Target, a peptidase from Weeksellaceae (possibly one domain of it): MSTHLYIATAKKQYGKLAKGMFVEITIRNASRPPTQKEVLEAINEKYGDKTAVNGLSLSNFDIAKQ
Starting binder, a nanobody: QVQLQESGGGLVQAGGSLRLSCAASGRIPNTAILGWFRQAPGTEREFVAAIKWSDGSAYYADSVKGRFTISIDKAKNTVYLQMNSLKPEDTAVYYCAARLRYSNGRARIYWGQGTQVTVSS

Computed backbone of the complex, before any changes:
Amino acid sequence: MSTHLYIATAKKQYGKLAKGMFVEITIRNASRPPTQKEVLEAINEKYGDKTAVNGLSLSNFDIAKQ
Amino acid sequence: QVQLQESGGGLVQAGGSLRLSCAASGRIPNTAILGWFRQAPGTEREFVAAIKWSDGSAYYADSVKGRFTISIDKAKNTVYLQMNSLKPEDTAVYYCAARLRYSNGRARIYWGQGTQVTVSS
């Protein structure tokens, strides 16, 4: 079974989301990049609810595979 | 390969100051973002501050704006966190982290081992 790590980094300040904030996201049993929902959920889990609000698109993040 | 070593933590009274240092071993590319994070017992790790290695542009969590200053010294391969007007709520293990971005499109995060900051009332 495969595990793939991605790093999402905020490109801009948007509400409580600080530019430069980064989070690791684990994708299990697939080699696809994380979805928007997965990125927002990972940020909010790491940094607290409403840090990444639903209005943020995936383009607000630099997403790179580790 | 980058190794990060934090220092400067300790016990300090409320209202006091501490300066944290994070020395990097290994080359830090200009695309890197370095930062400080903290974790108190029973909580999730919290973003504190980040700085672009290239130009020193700094970004802060709202909870520390005006009290903390992140800075870099490229000659010493070091990032600093000056913490002023400390509150008991700042008590945590503070971690240095570096996100490196490589030309092949990949990234890595390197973490330090952490340094304890305890602010007594």

The site under study on the target is mostly strand. I7, T9, G20, M21, F22, E24, D62, A64 and K65 lie in strands, A18, K19 and Q66 in loops, and E45, K46 and Y47 in a helix. It therefore offers greasy patches (I7, F22), positive charge (K19, K65) and negative charge (E24, D62). Every structure and every verdict on binding here comes from computation, not from an experiment. Numbers count along each chain as shown, not by an antibody numbering scheme. Each round applies one or more substitutions to the reference, meaning the best design so far. At the outset the reference is the starting nanobody, whose placement on the target is not predicted with confidence, so its contacts cannot be read.

The first round makes one substitution, R106→Q, in CDR3, the nanobody's longest binding loop. It trades a positive side chain for a neutral polar one. Note: R106→Q is expected to weaken the complex with the target, so the reference stands. The variant's placement is uncertain too, and no contact explains the result.

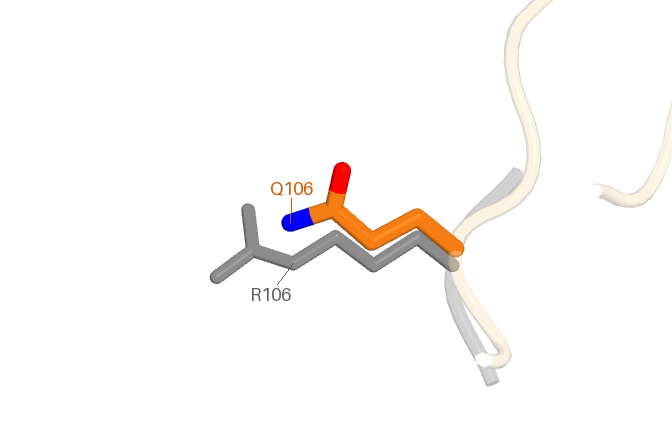
R106→Q in close-up, old side chain gray and new one orange, with the old binder laid onto the new pose and no target residue near enough to draw. Here and below, any dashes link polar atoms that lie close in one sampled model; the discussion ignores those that don't recur across predictions.

The next round combines A50→K in CDR2 with A107→V and I109→P in CDR3. The old residues have no readable contacts. Following these substitutions, the complex with the target is predicted to be less stable, and the reference is kept. Proline restricts the backbone and lysine adds charge, but without a reliable pose neither can be blamed.

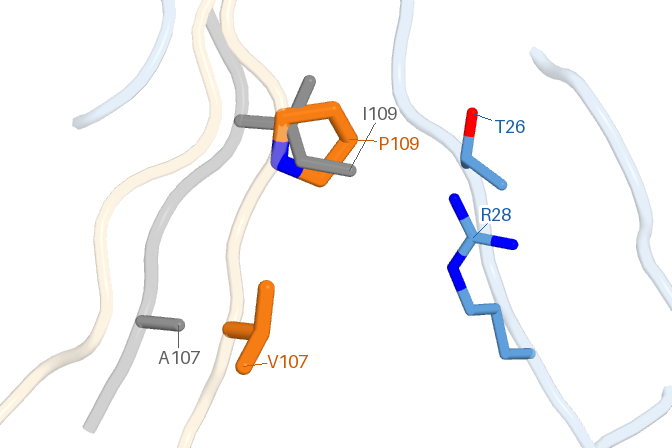
A107→V and I109→P, with the old binder laid onto the new pose, near target residues T26 and R28.

Now two CDR3 arginines change together: R106→D and R108→N. One positive charge becomes negative and the other is neutralized. For this variant, predicted target affinity versus the reference is lower, and neither substitution is carried forward. The pose remains unclear, so the contacts give no reason.

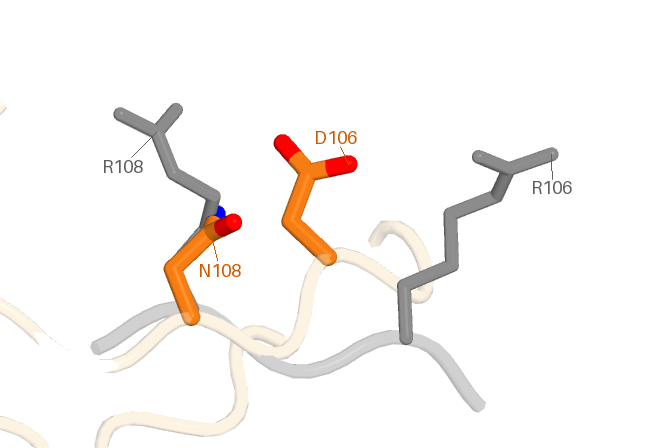
R106→D and R108→N, with the old binder laid onto the new pose and no target residue near enough to draw.

I109→K tests a single position near the end of CDR3, replacing a greasy side chain with a long, charged one. Note: I109→K is expected to weaken the complex with the target. The reference is unchanged. Lysine is a poor stand-in for isoleucine if this position needs a greasy contact, but the uncertain pose cannot confirm that.

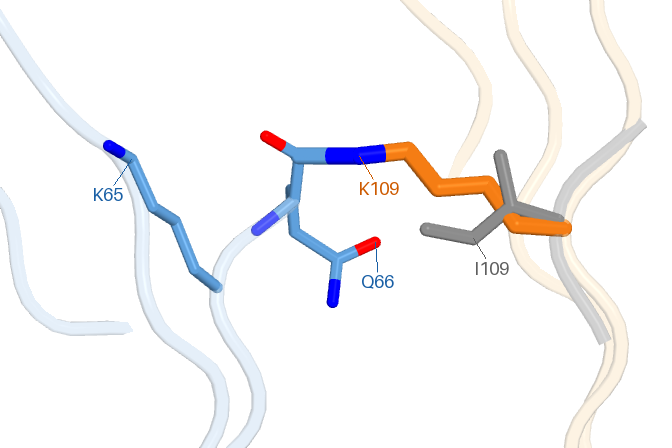
I109→K, with the old binder laid onto the new pose, near target residues K65 and Q66.

The following round joins K52→F in CDR2 to R101→K and I109→V in CDR3. The last two are conservative: positive stays positive, greasy stays greasy. Following these substitutions, the complex with the target is predicted to be far more stable, and all three enter the reference. The pose is now confident. F52 rests against target K19, K101 forms a salt bridge with D62, and V109 nestles against I7, F22 and E24. These pairings suit the site, but the three changes came together, so none can claim the gain.

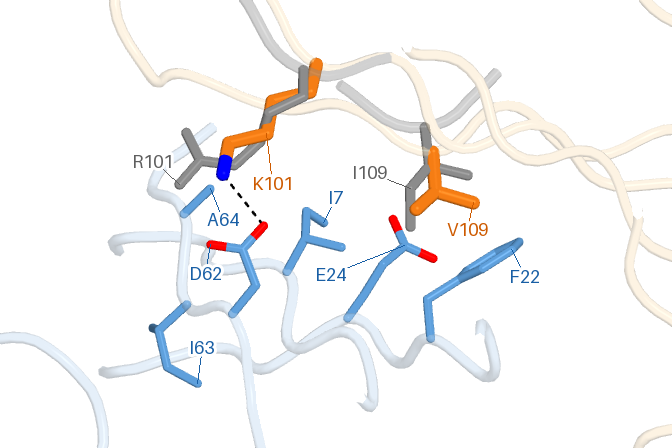
R101→K and I109→V beside target residues I7, F22, E24 and D62.

Next come G105→V, R108→N and V109→Q, all in CDR3. In the reference, G105 only just reaches A64 and K65, R108 lies against Q66, and V109 covers I7, F22 and E24. For this variant, predicted target affinity versus the reference is much lower, and the reference stays put. The confident pose is lost. Glutamine is a polar replacement in a greasy spot, which may contribute, though the round does not separate the three.

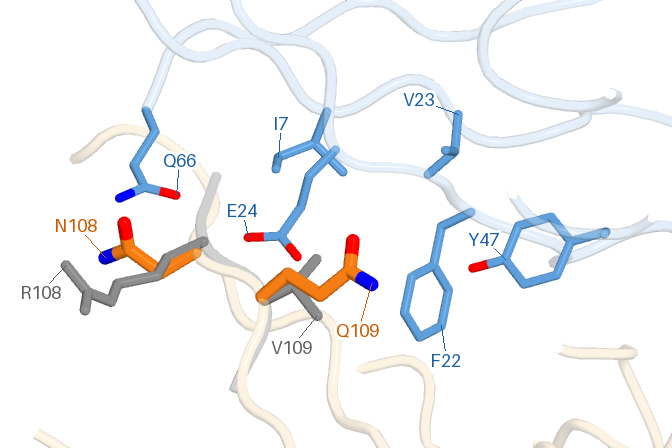
R108→N and V109→Q, with the variant laid onto the earlier design's pose, near target residues I7, F22, E24 and Q66.

R99→L and A107→V are paired next. R99 packs against I7 and F22, hydrogen-bonds to T9 and forms a salt bridge with D62. A107 touches I7 and shares a backbone-to-backbone hydrogen bond with K65. Note: this pair is expected to weaken the complex with the target, and it is dropped. L99 keeps only the I7 contact, while V107 keeps its backbone bond and adds contact with A64 and Q66. The likelier cost is at 99, since leucine can neither pair with D62 nor hydrogen-bond to T9.

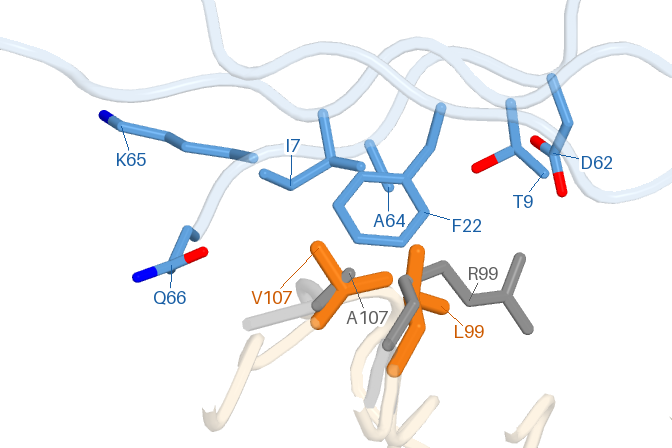
R99→L and A107→V beside target residues I7, T9, F22, D62 and K65.

G105→P stands alone. The glycine makes only slight contact with A64 and K65. Following G105→P, the complex with the target is predicted to be far less stable, and glycine remains. No reliable pose survives. Proline is much more rigid than glycine, so the loop probably cannot keep its shape.

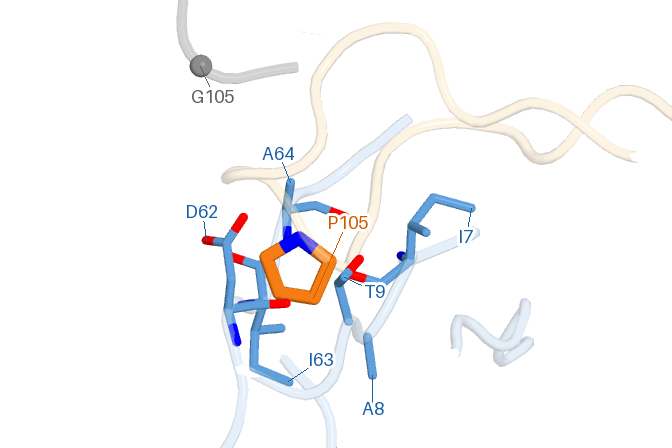
G105→P, with the variant laid onto the earlier design's pose, near target residues D62, I63 and A64.

R99→E and V109→I follow together. R99 has the contacts with I7, F22, T9 and D62 described above, and V109 those with I7, F22 and E24. For this variant, predicted target affinity versus the reference is much lower, so neither change is kept. The confident placement disappears. Glutamate near negative D62 would probably repel where arginine attracted, though the effect of isoleucine is not isolated.

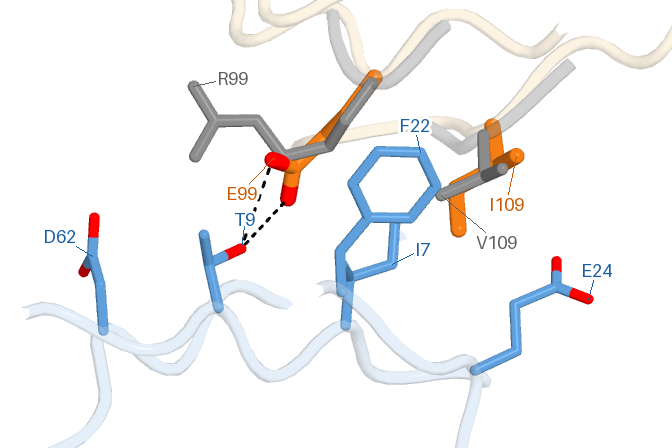
R99→E and V109→I beside target residues I7, T9, F22, E24 and D62.

A107→W puts one of the largest side chains where one of the smallest sits, against I7 and backbone-bonded to K65. Note: A107→W is expected to weaken the complex with the target severely, and alanine is retained. The pose is no longer confident, plausibly because tryptophan is too bulky for this close contact.

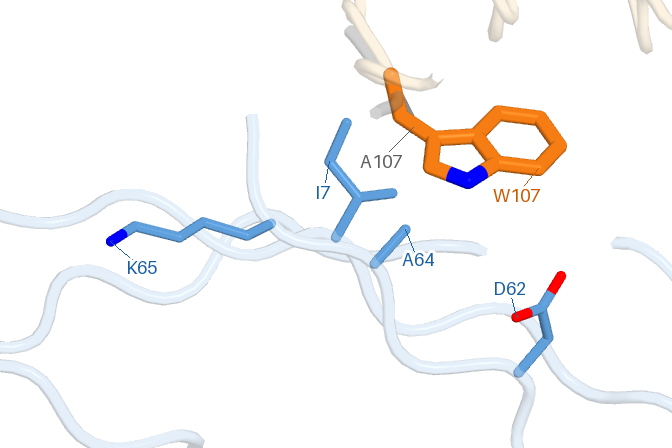
A107→W beside target residues I7, D62, A64 and K65.

K101→H and V109→Y alter the salt bridge to D62 and the greasy contact with I7, F22 and E24 at once. Following these substitutions, the complex with the target is predicted to be far less stable, and the reference holds. No dependable contacts remain. Histidine is mostly uncharged at neutral pH and tyrosine is much larger than valine; either could matter.

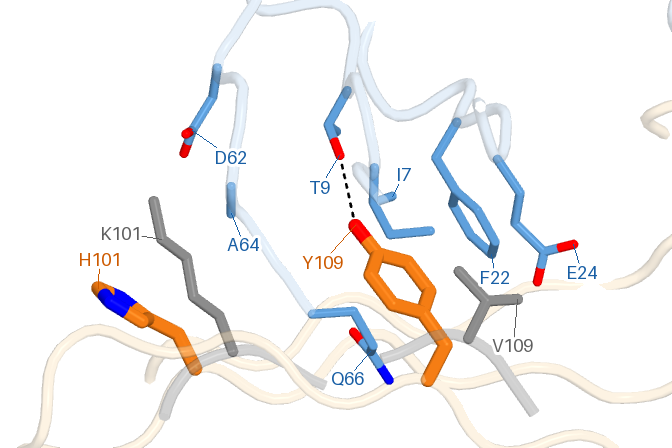
K101→H and V109→Y beside target residues I7, F22, E24 and D62.

F52→N returns to CDR2, where the phenylalanine lies against K19. For this variant, predicted target affinity versus the reference is higher, and N52 joins the reference. The asparagine side chain hydrogen-bonds to the backbone of K19. Nearby, D55 gains a salt bridge with K19 and Y59 gains contact and a hydrogen bond with G20, while W111 loses its hydrogen bond to E24. A small polar side chain probably suits this charged, polar edge better than a bare aromatic ring.

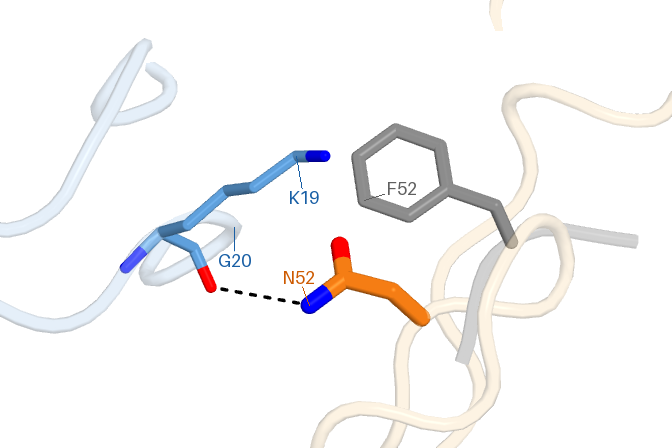
F52→N beside target residues K19 and G20.

P29→S and I33→V both fall in CDR1. P29 has no steady contact with the target, while I33 packs against G20 and F22. Note: the pair is expected to strengthen the complex with the target, and both are carried forward. V33 touches the same two residues and S29 still touches nothing steadily, so the contacts do not explain the gain or say which change brings it.

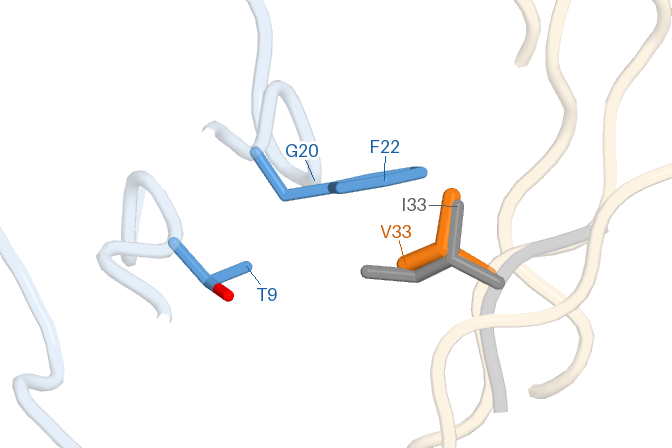
I33→V beside target residues T9, G20 and F22.

N52→F puts phenylalanine back at 52, now alongside S29 and V33. The asparagine it replaces packs on K19 and bonds to its backbone. Following N52→F, the complex with the target is predicted to be far less stable, so N52 stays. F52 packs on K19 and G20, but D55 loses its salt bridge with K19, Y59 loses A18, and the binder's R45 comes near K46, a like charge. Phenylalanine's side chain cannot hydrogen-bond as asparagine's does, which probably adds to the loss.

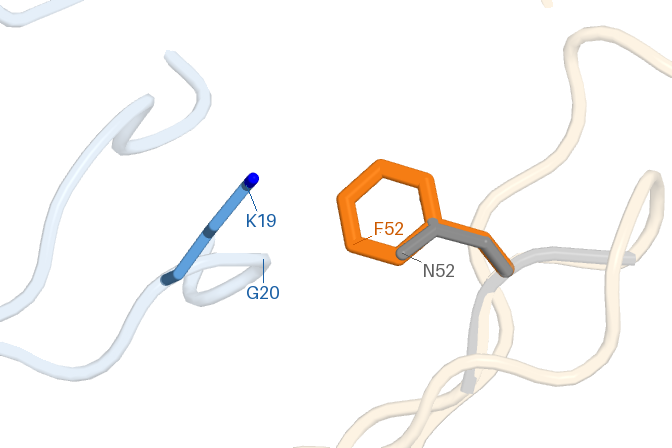
N52→F, with the old binder laid onto the new pose, near target residues K19 and G20.

D55→W, Y59→L and A107→H arrive together. D55 holds K19 by a salt bridge, Y59 packs on A18, G20 and M21 and hydrogen-bonds to the backbone of G20 and M21, and A107 has its I7 and K65 contacts. For this variant, predicted target affinity versus the reference is much lower, and all three are discarded. The confident pose goes. Tryptophan cannot pair with K19's charge, nor can leucine hydrogen-bond like tyrosine, but the shares are unknown.

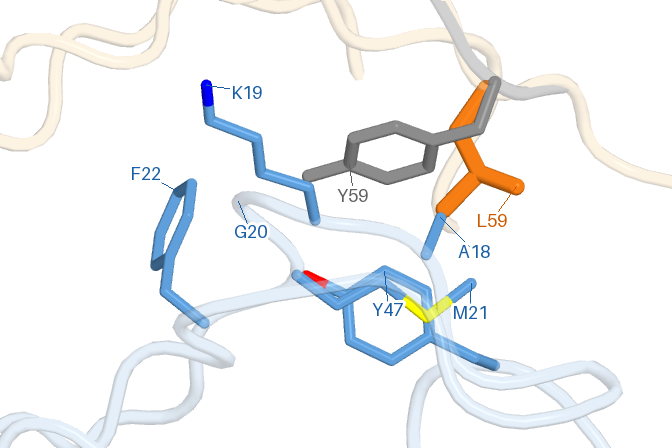
Y59→L, with the variant laid onto the earlier design's pose, near target residues A18, G20, M21 and Y47.

N52→L and G105→A change the asparagine bonded to K19 and the glycine just reaching A64 and K65. Note: together they are expected to weaken the complex with the target, so the reference is unaltered. L52 still packs on K19 but loses the hydrogen bond, and D55 loses its salt bridge. A105 gains a backbone-to-backbone bond with K65, and W111 regains its bond to E24. Leucine's lack of polarity is a plausible cost; alanine's effect is not isolated.

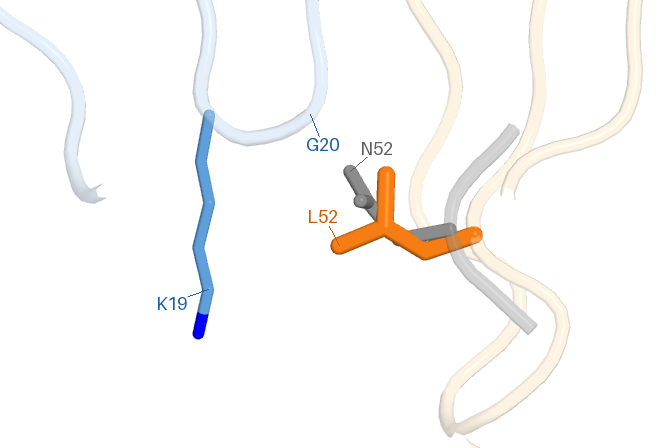
N52→L beside target residues K19 and G20.

V33→G and Y59→R strip the side chain that packs on G20 and F22 and replace the tyrosine that grips A18, G20 and M21. Following these substitutions, the complex with the target is predicted to be far less stable, and neither is adopted. No confident pose remains. Glycine has no side chain to cover F22, and arginine brings positive charge close to K19; either may contribute.

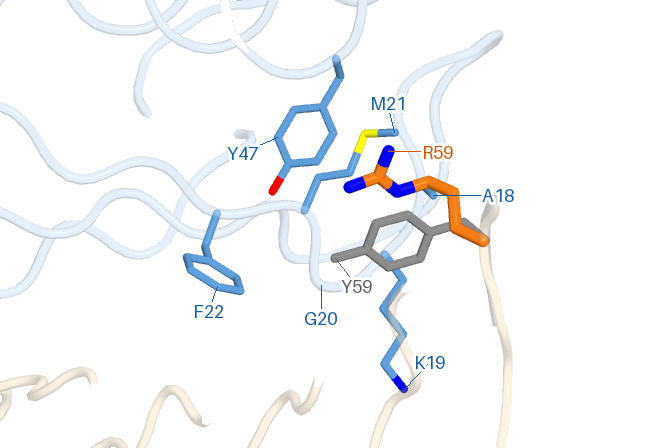
Y59→R, with the variant laid onto the earlier design's pose, near target residues A18, K19, G20 and M21.

The best design is therefore the reference carrying S29, V33, N52, K101 and V109: QVQLQESGGGLVQAGGSLRLSCAASGRISNTAVLGWFRQAPGTEREFVAAINWSDGSAYYADSVKGRFTISIDKAKNTVYLQMNSLKPEDTAVYYCAARLKYSNGRARVYWGQGTQVTVSS

It is predicted to bind far better than the starting nanobody, with a confident interface.

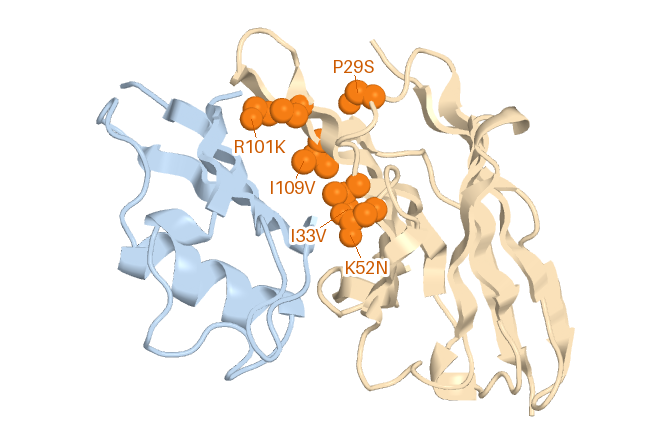
The whole final complex, target pale blue and binder pale orange, with side chains that differ from the start as orange spheres.

For this target, the predictions favor a binder that matches each part of the site in kind. Around K19, they favor asparagine at 52: phenylalanine fares worse in two direct comparisons, and leucine does so alongside another change. Aspartate at 55 supplies the matching negative charge, and tyrosine at 59 combines packing with hydrogen bonds, though both were altered only in groups. Over F22 and G20, a modest greasy residue at 33 fits, with glycine a doubtful choice.

In CDR3, positive side chains at 99 and 101 suit the neighborhood of D62, and valine at 109 suits I7 and F22. The evidence there is suggestive, because the changes to the confident pose at these positions came in combination. Position 107 is best kept small, since tryptophan alone is predicted to be very damaging. Position 105 is best left as glycine, and proline there is the clearest thing to avoid. R106 and R108 reach K65 and Q66 in the final model, and no replacement tried at either improved the prediction. More broadly, avoid negative charge facing D62, bulk against I7, and greasy side chains at 52 that give up the hydrogen bond to K19.